An arginine on a helix of CyaY, an iron-sulfur cluster assembly protein from a Betaproteobacteria bacterium, stood out in a target site rich in acidic residues and prolines. The binder was a 118-residue nanobody. Every structure and binding effect described here was computed, not measured.

Target sequence: MPKSVAPMIEESAFIALTDRVLDTIGAALDASESDLDWSENDGVLTIECADGSRIIVNRHMPNRELWVAAKSGGFHFRAEGGAWRDTKSGEELATALERLLQTQGGVVVHLPPLPVGKST

Starting nanobody: EVQLLESGGGEVQPGGSLRLSCAASGFTVSSAFMHWYRQAPGKQREWVSTIDTDGFTMYAESVKGRFTISRDNAKNTLYLQMSSLRAEDTAVYYCARTSPSSRGKAVWGQGTLVTVKP

The predicted pose of the binder on its target:
Amino acid sequence: MPKSVAPMIEESAFIALTDRVLDTIGAALDASESDLDWSENDGVLTIECADGSRIIVNRHMPNRELWVAAKSGGFHFRAEGGAWRDTKSGEELATALERLLQTQGGVVVHLPPLPVGKST
Amino acid sequence: EVQLLESGGGEVQPGGSLRLSCAASGFTVSSAFMHWYRQAPGKQREWVSTIDTDGFTMYAESVKGRFTISRDNAKNTLYLQMSSLRAEDTAVYYCARTSPSSRGKAVWGQGTLVTVKP
């Protein structure tokens, strides 16, 4: 049934969705020709760059966001309108990660479209 | 030993259809993320489609609506049904396996050539 207010996604559904997103990023890294190391633990994906720096993608449950920490700054993404969008710039999450992997990681990685939720 | 073997490639006319198969051994296809990639001459390997452990499917925009990824768990086989084929779909197609939630190198098949005649 349609809701009269746009409520936040349920906690368990958000965990499942963001786990799928983080797993998708990890799978793309493993399939790339670059040998970037990464690890995932409890909603935190850590990508090790060749210069010893990190790109971190983590679930932020209170805001129902995915947060990205990189050398260039922190970025917050929300799943709205069929995409994960930066809450300030509107940049799509996979595009942002590809850019960060290139500028900070020195690698070209093509990410698939990241899951945004259930669709019919 | 984890192994992947693609088959089903060949020559086809524009607008035609092909079904690629990827026979897996050494693991159960439903326990892993399974992918199709392709590589045209002189280009980087390009992601085409993924099916995750829950059966959720994802597609590159360039193939959405024309290609369907599926698996047959009883035969331990991954498929790519390709329809409405175009010249730009000409490539060597690879299946790949990656593990969910943990780092590991992808396991690749040897590839199968699809040629769409101009």

Numbering runs sequentially along each chain, not by an antibody scheme, and residues belong to the binder unless marked as the target's. At the start, CDR2 surrounded that arginine, target R20, while CDR1 lay against the same helix and CDR3 reached from target A27 to W38. The framework met target A31, H110, P112 and P113.

## Round 1: S102→T

S102 in CDR3 only grazed target D30 and W38. Computationally, the binder carrying S102→T bound comparably to the start, which remained the working design. The threonine found no lasting contact, and K105 lost its salt bridge to target D35 at no evident cost.

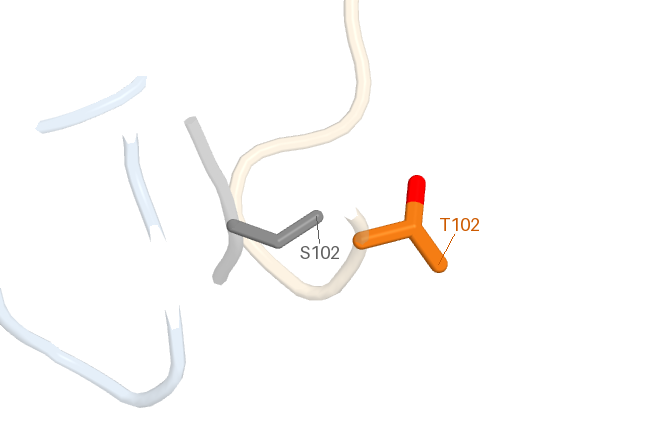
S102→T, with the old binder laid onto the new pose, the old side chain gray and the new one orange; target residues, blue in close-ups, are too distant to appear. Each close-up shows one of several predicted models, with close polar atoms joined by dashes; some don't hold up in repeat predictions, and the text doesn't count them.

## Round 2: D54→E

D54 in CDR2 formed a salt bridge with target R20. The predicted interaction between the target and the D54→E variant suffered, and aspartate stayed. Glutamate offered the same charge on a longer arm, but no reliable pose emerged to explain the loss.

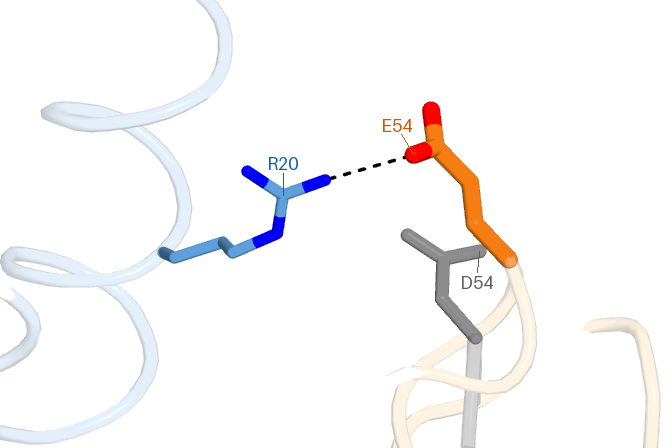
D54→E beside target R20.

## Round 3: S101→H

S101 in CDR3 brushed target W38. The modelled complex with S101→H bound far more tightly, and this variant became the working design. The histidine hydrogen-bonded to target D23 and E40, and its backbone paired with that of E40. R103 gained a backbone hydrogen bond with target W38 and took over the salt bridge to target D35 from K105. The longer polar side chain probably anchored the loop at acids that serine could not reach.

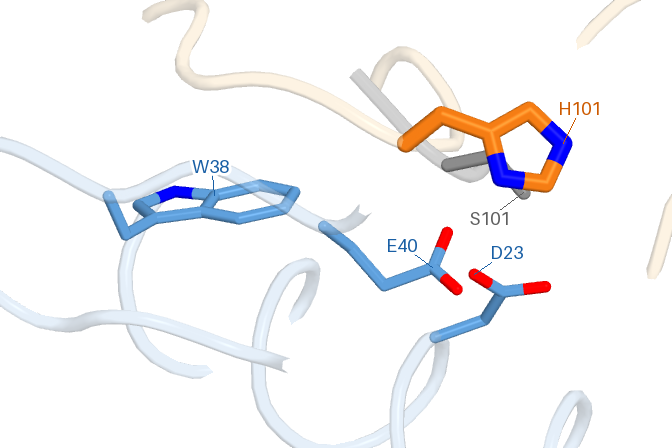
S101→H with target D23, W38 and E40.

## Round 4: S102→W

S102 still made only glancing contact with target D30 and W38. The binder carrying S102→W was predicted to bind comparably to the working design and was set aside. Tryptophan rested against target S39, but with threonine also neutral, side-chain size seemed to matter little here.

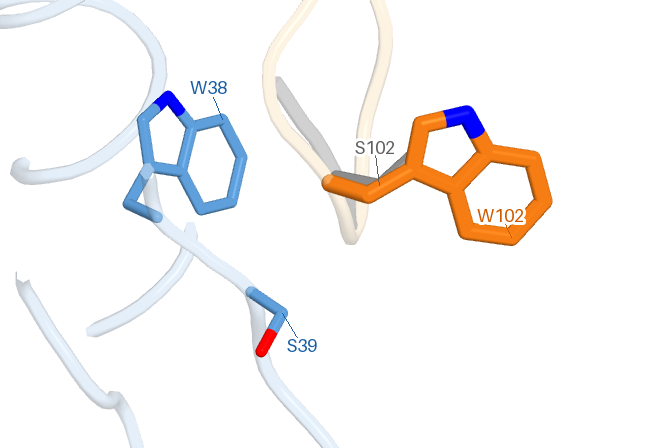
S102→W near target W38 and S39.

## Round 5: M58→W

M58 in CDR2 lay against target T24 and P115. The computed interaction was essentially unaffected by M58→W, so methionine stayed. Tryptophan kept those contacts, reached target R20 and hydrogen-bonded to the backbone of target P113, while the H101 backbone bonded to target D23. The added contacts brought no clear advantage.

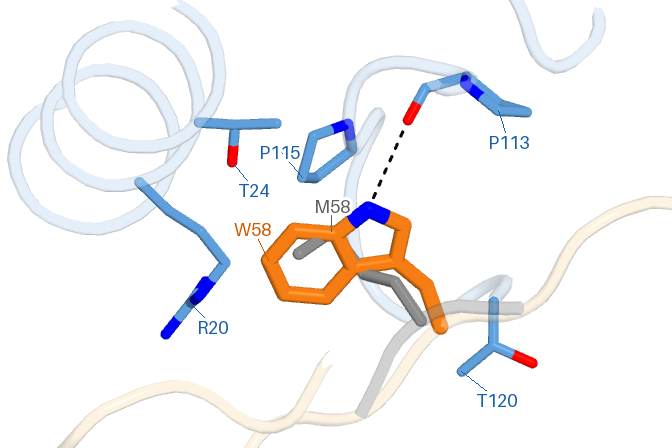
M58→W among target R20, T24, P113 and P115.

## Round 6: F56→V

F56 in CDR2 pressed against target R20 and P115. The F56→V complex was predicted to bind far less tightly than the working design. Valine still touched the arginine but missed the proline, and probably covered much less surface than the ring had.

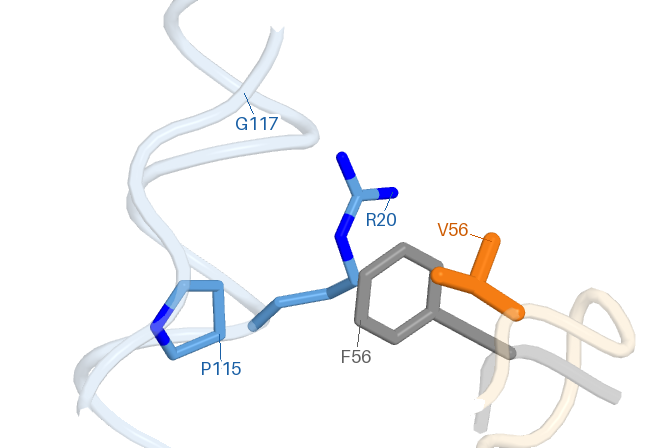
F56→V with target R20, P115 and G117.

## Round 7: M58→F

This replacement again removed the methionine lying on target T24 and P115. Computationally, the binder carrying M58→F compared very unfavorably with the working design. Its pose was too uncertain to interpret, and since tryptophan had been tolerated, bulk alone was an unlikely cause.

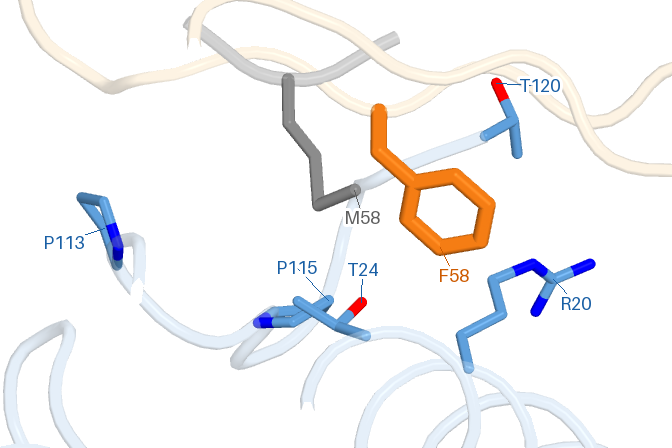
M58→F among target R20, T24, P113 and P115.

## Round 8: D52→F

D52 in CDR2 made a salt bridge with target R20. The predicted interaction benefited greatly from D52→F, which joined H101 in the working design. The ring settled against target R20 and D23, D54 picked up the salt bridge to R20 that it had shown at the start, and F56 slipped off target P115. Phenylalanine may have added packing while removing a negative charge near target D23, leaving D54 to pair with the arginine.

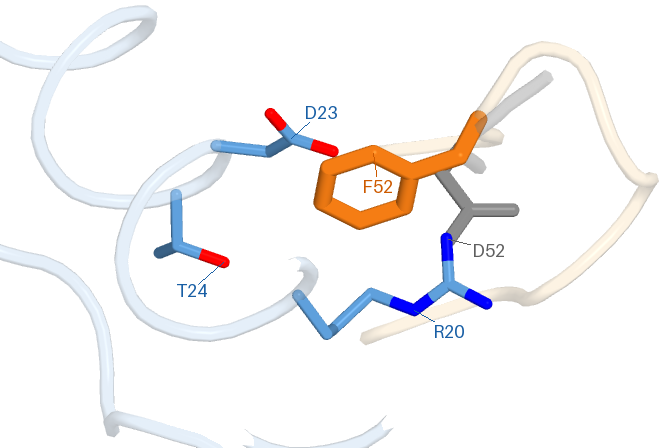
D52→F with target R20, D23 and T24.

## Round 9: S99→Y

S99 in CDR3 skimmed target D30 and W38. The modelled S99→Y complex bound more tightly than the working design, and the replacement was carried forward. Tyrosine itself hardly met target D30, but its neighbors rearranged. S102 lay against target W38 and hydrogen-bonded to its backbone, and K105 bonded to the backbone of target L29. H101 let go of target D23, and R103 of target D35 and D37. The benefit was probably indirect, through the shape of the loop.

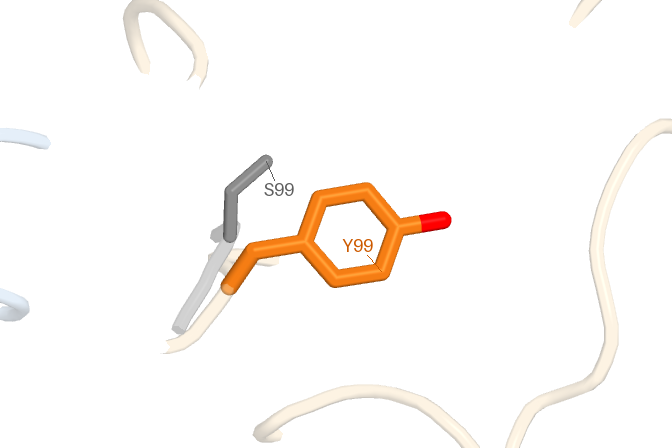
S99→Y, with no target residue near enough to draw.

## Round 10: F33→H

F33 in CDR1 rested on target D23. The binder carrying F33→H was computed to bind much less favorably than the working design. Histidine kept that contact and added a hydrogen bond to it, but T98 came away from target D30. The new bond apparently could not make up for a larger, nonpolar ring.

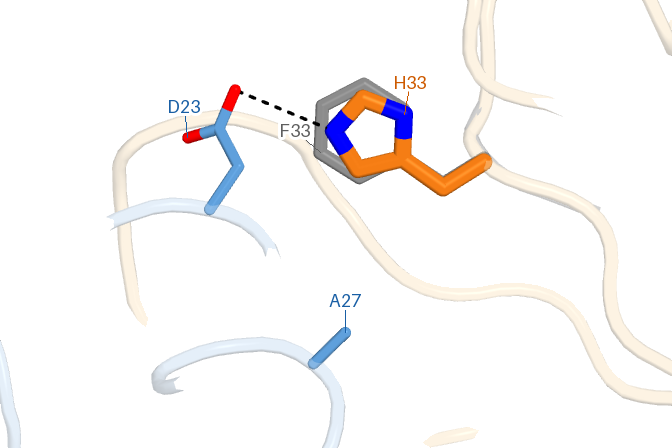
F33→H beside target D23 and A27.

## Round 11: A106→K

A106 in CDR3 sat against target A31 and shared a backbone-to-backbone hydrogen bond with target D30. The predicted interaction suffered heavily with A106→K. Lysine still touched target A31 but bonded to the backbone of target A27 instead. S102 and K105 lost their round 9 contacts, although F56 and R103 gained some packing. The long side chain likely disturbed a close backbone fit.

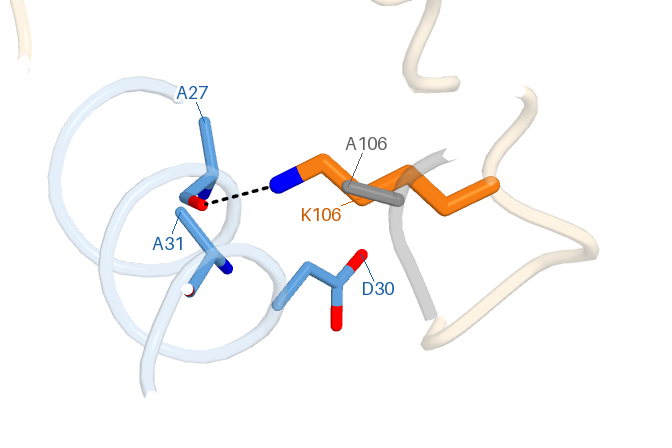
A106→K with target A27, D30 and A31.

## Round 12: H101→R

H101 was hydrogen-bonded to target E40. The H101→R complex was expected to bind about as tightly as the working design, and histidine stayed. Arginine bonded to the backbone of the same glutamate, suggesting that either polar side chain could tether the loop there.

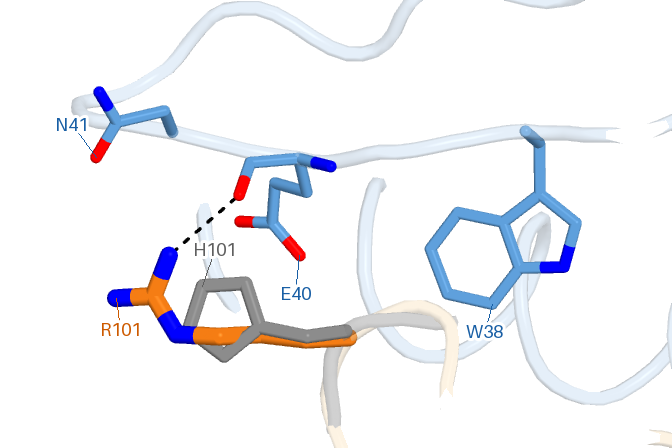
H101→R near target W38, E40 and N41.

## Round 13: F56→S

F56 now leaned only on target R20. Computationally, the binder carrying F56→S bound far less favorably than the working design. Serine hydrogen-bonded to the arginine, but the pose shifted. F33, F52 and M58 found new contacts, while T98 and S102 left target D30 and W38, respectively. As with valine, a small side chain seemed a poor substitute for a flat ring.

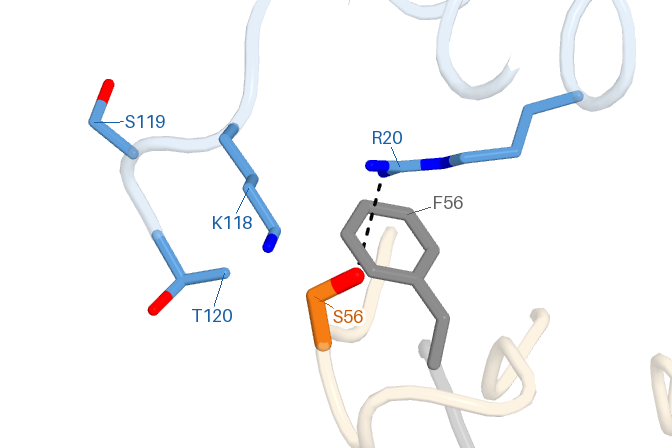
F56→S with target R20, K118, S119 and T120.

## Round 14: Y99→W

Y99 made only marginal contact with target D30. The modelled interaction was largely unaffected by Y99→W, and tyrosine was retained. Tryptophan had no persistent target contact, though M58 gained one with target P112. Either large aromatic residue may have supported the loop.

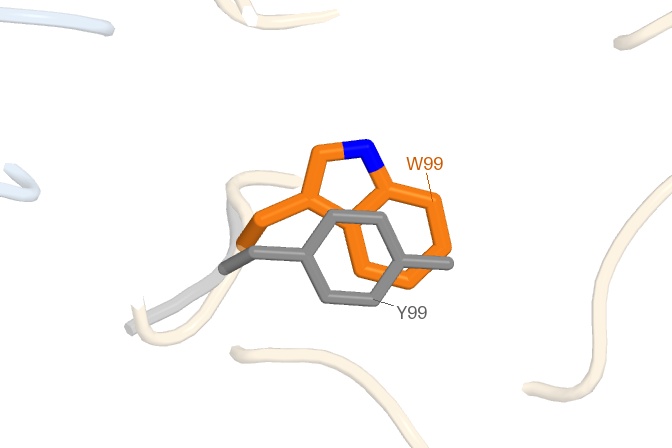
Y99→W, with no target residue within drawing distance.

## Round 15: A106→G

A106 held its backbone bond with target D30 and its contact with target A31. The A106→G complex was predicted to bind far less tightly than the working design. Glycine lost both and merely grazed the aspartate. The round 9 contacts of S102 and K105 also went, while residues 101 to 103 found others. Removing the methyl group probably cost packing and loosened the backbone.

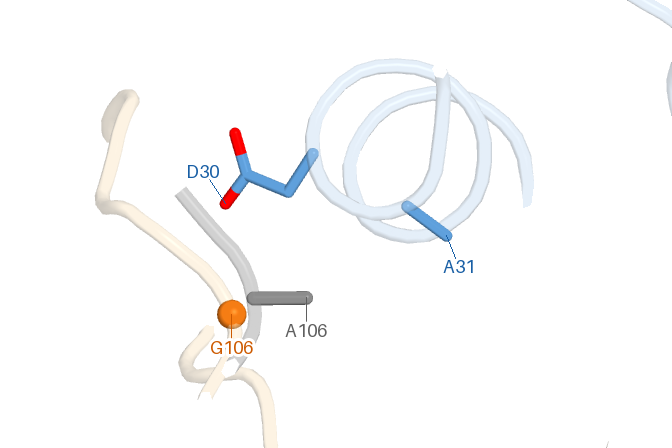
A106→G beside target D30 and A31.

## Round 16: F33→N

The F33 ring lay against target D23. In the prediction, the binder carrying F33→N bound unfavorably compared with the working design. Asparagine scarcely reached the aspartate, and S102 and K105 lost their round 9 contacts, although F56 regained target P115. As with histidine, the loss of nonpolar surface was a plausible cause.

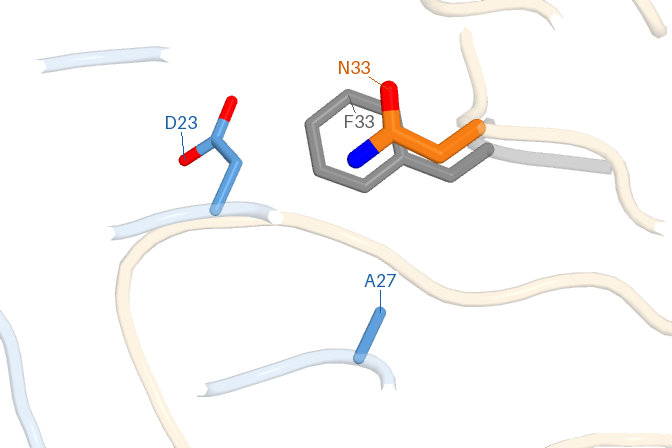
F33→N beside target D23 and A27.

## Round 17: A106→R

Arginine replaced the alanine nestled against target D30 and A31. The computed interaction with the A106→R variant suffered severely. Arginine formed salt bridges with target D23 and D30 and touched target W38, but the pose shifted. The backbone bond to target D30 disappeared, as did other contacts, including the hydrogen bond from Q44 to target H110. Complementary charge apparently could not compensate for the lost fit.

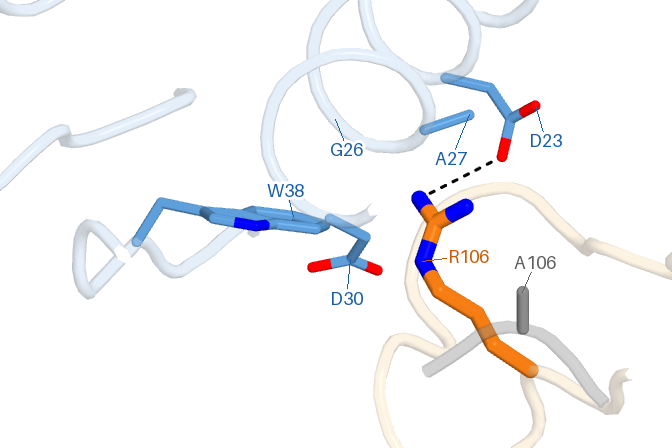
A106→R, with the old binder laid onto the new pose, among target D23, A27, D30 and W38.

## Round 18: F56→Y

F56 lay against target R20. The modelled F56→Y complex bound about as tightly as the working design, which stayed unchanged. Tyrosine packed on the same arginine, consistent with the ring being what valine and serine had lacked.

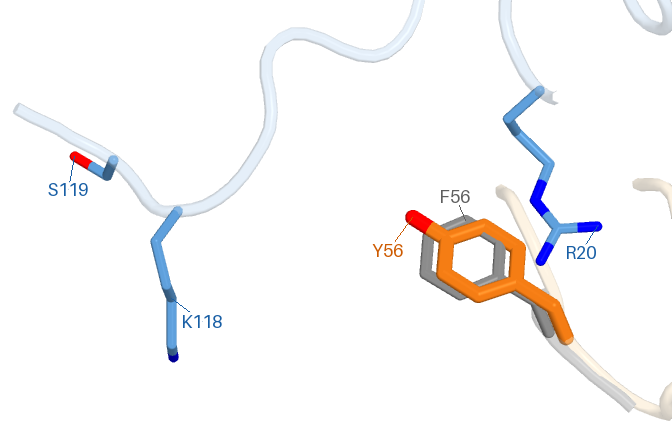
F56→Y with target R20, K118 and S119.

## The final design and what CyaY favored

The best design carried D52→F, S99→Y and S101→H. It was predicted to bind far better than the start, with a confidently modelled interface.

Final nanobody: EVQLLESGGGEVQPGGSLRLSCAASGFTVSSAFMHWYRQAPGKQREWVSTIFTDGFTMYAESVKGRFTISRDNAKNTLYLQMSSLRAEDTAVYYCARTYPHSRGKAVWGQGTLVTVKP

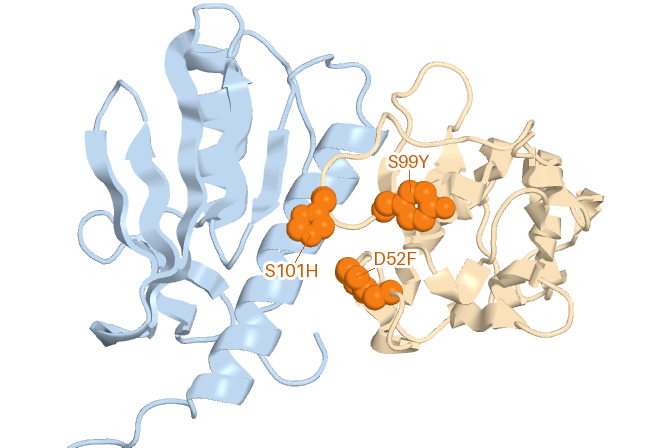
The whole final complex, with the target pale blue, the binder pale orange and the side chains that differ from the start as orange spheres.

Around target R20, the predictions favored aromatic packing alongside a short acid: phenylalanine at binder position 52, phenylalanine or tyrosine at 56, and aspartate at 54. Nearby, they preferred phenylalanine at 33 against target D23 and accepted methionine or tryptophan at 58 against target P115.

In CDR3, they favored histidine or arginine at 101 to reach target E40, tyrosine or tryptophan at 99, probably to shape the loop, and alanine at 106 for a close fit to target D30 and A31. Position 102 tolerated both replacements tried. Framework residues Y37, R45 and W108 met target A31, Q44 met target H110, and W47 covered target P112 and P113, but none of them was varied.

The predictions argued against small residues at 56, polar ones at 33, glutamate at 54, phenylalanine at 58, and either glycine or a long basic side chain at 106. A new hydrogen bond or salt bridge did not pay when it came at the expense of nonpolar ring packing or the backbone pairing with target D30.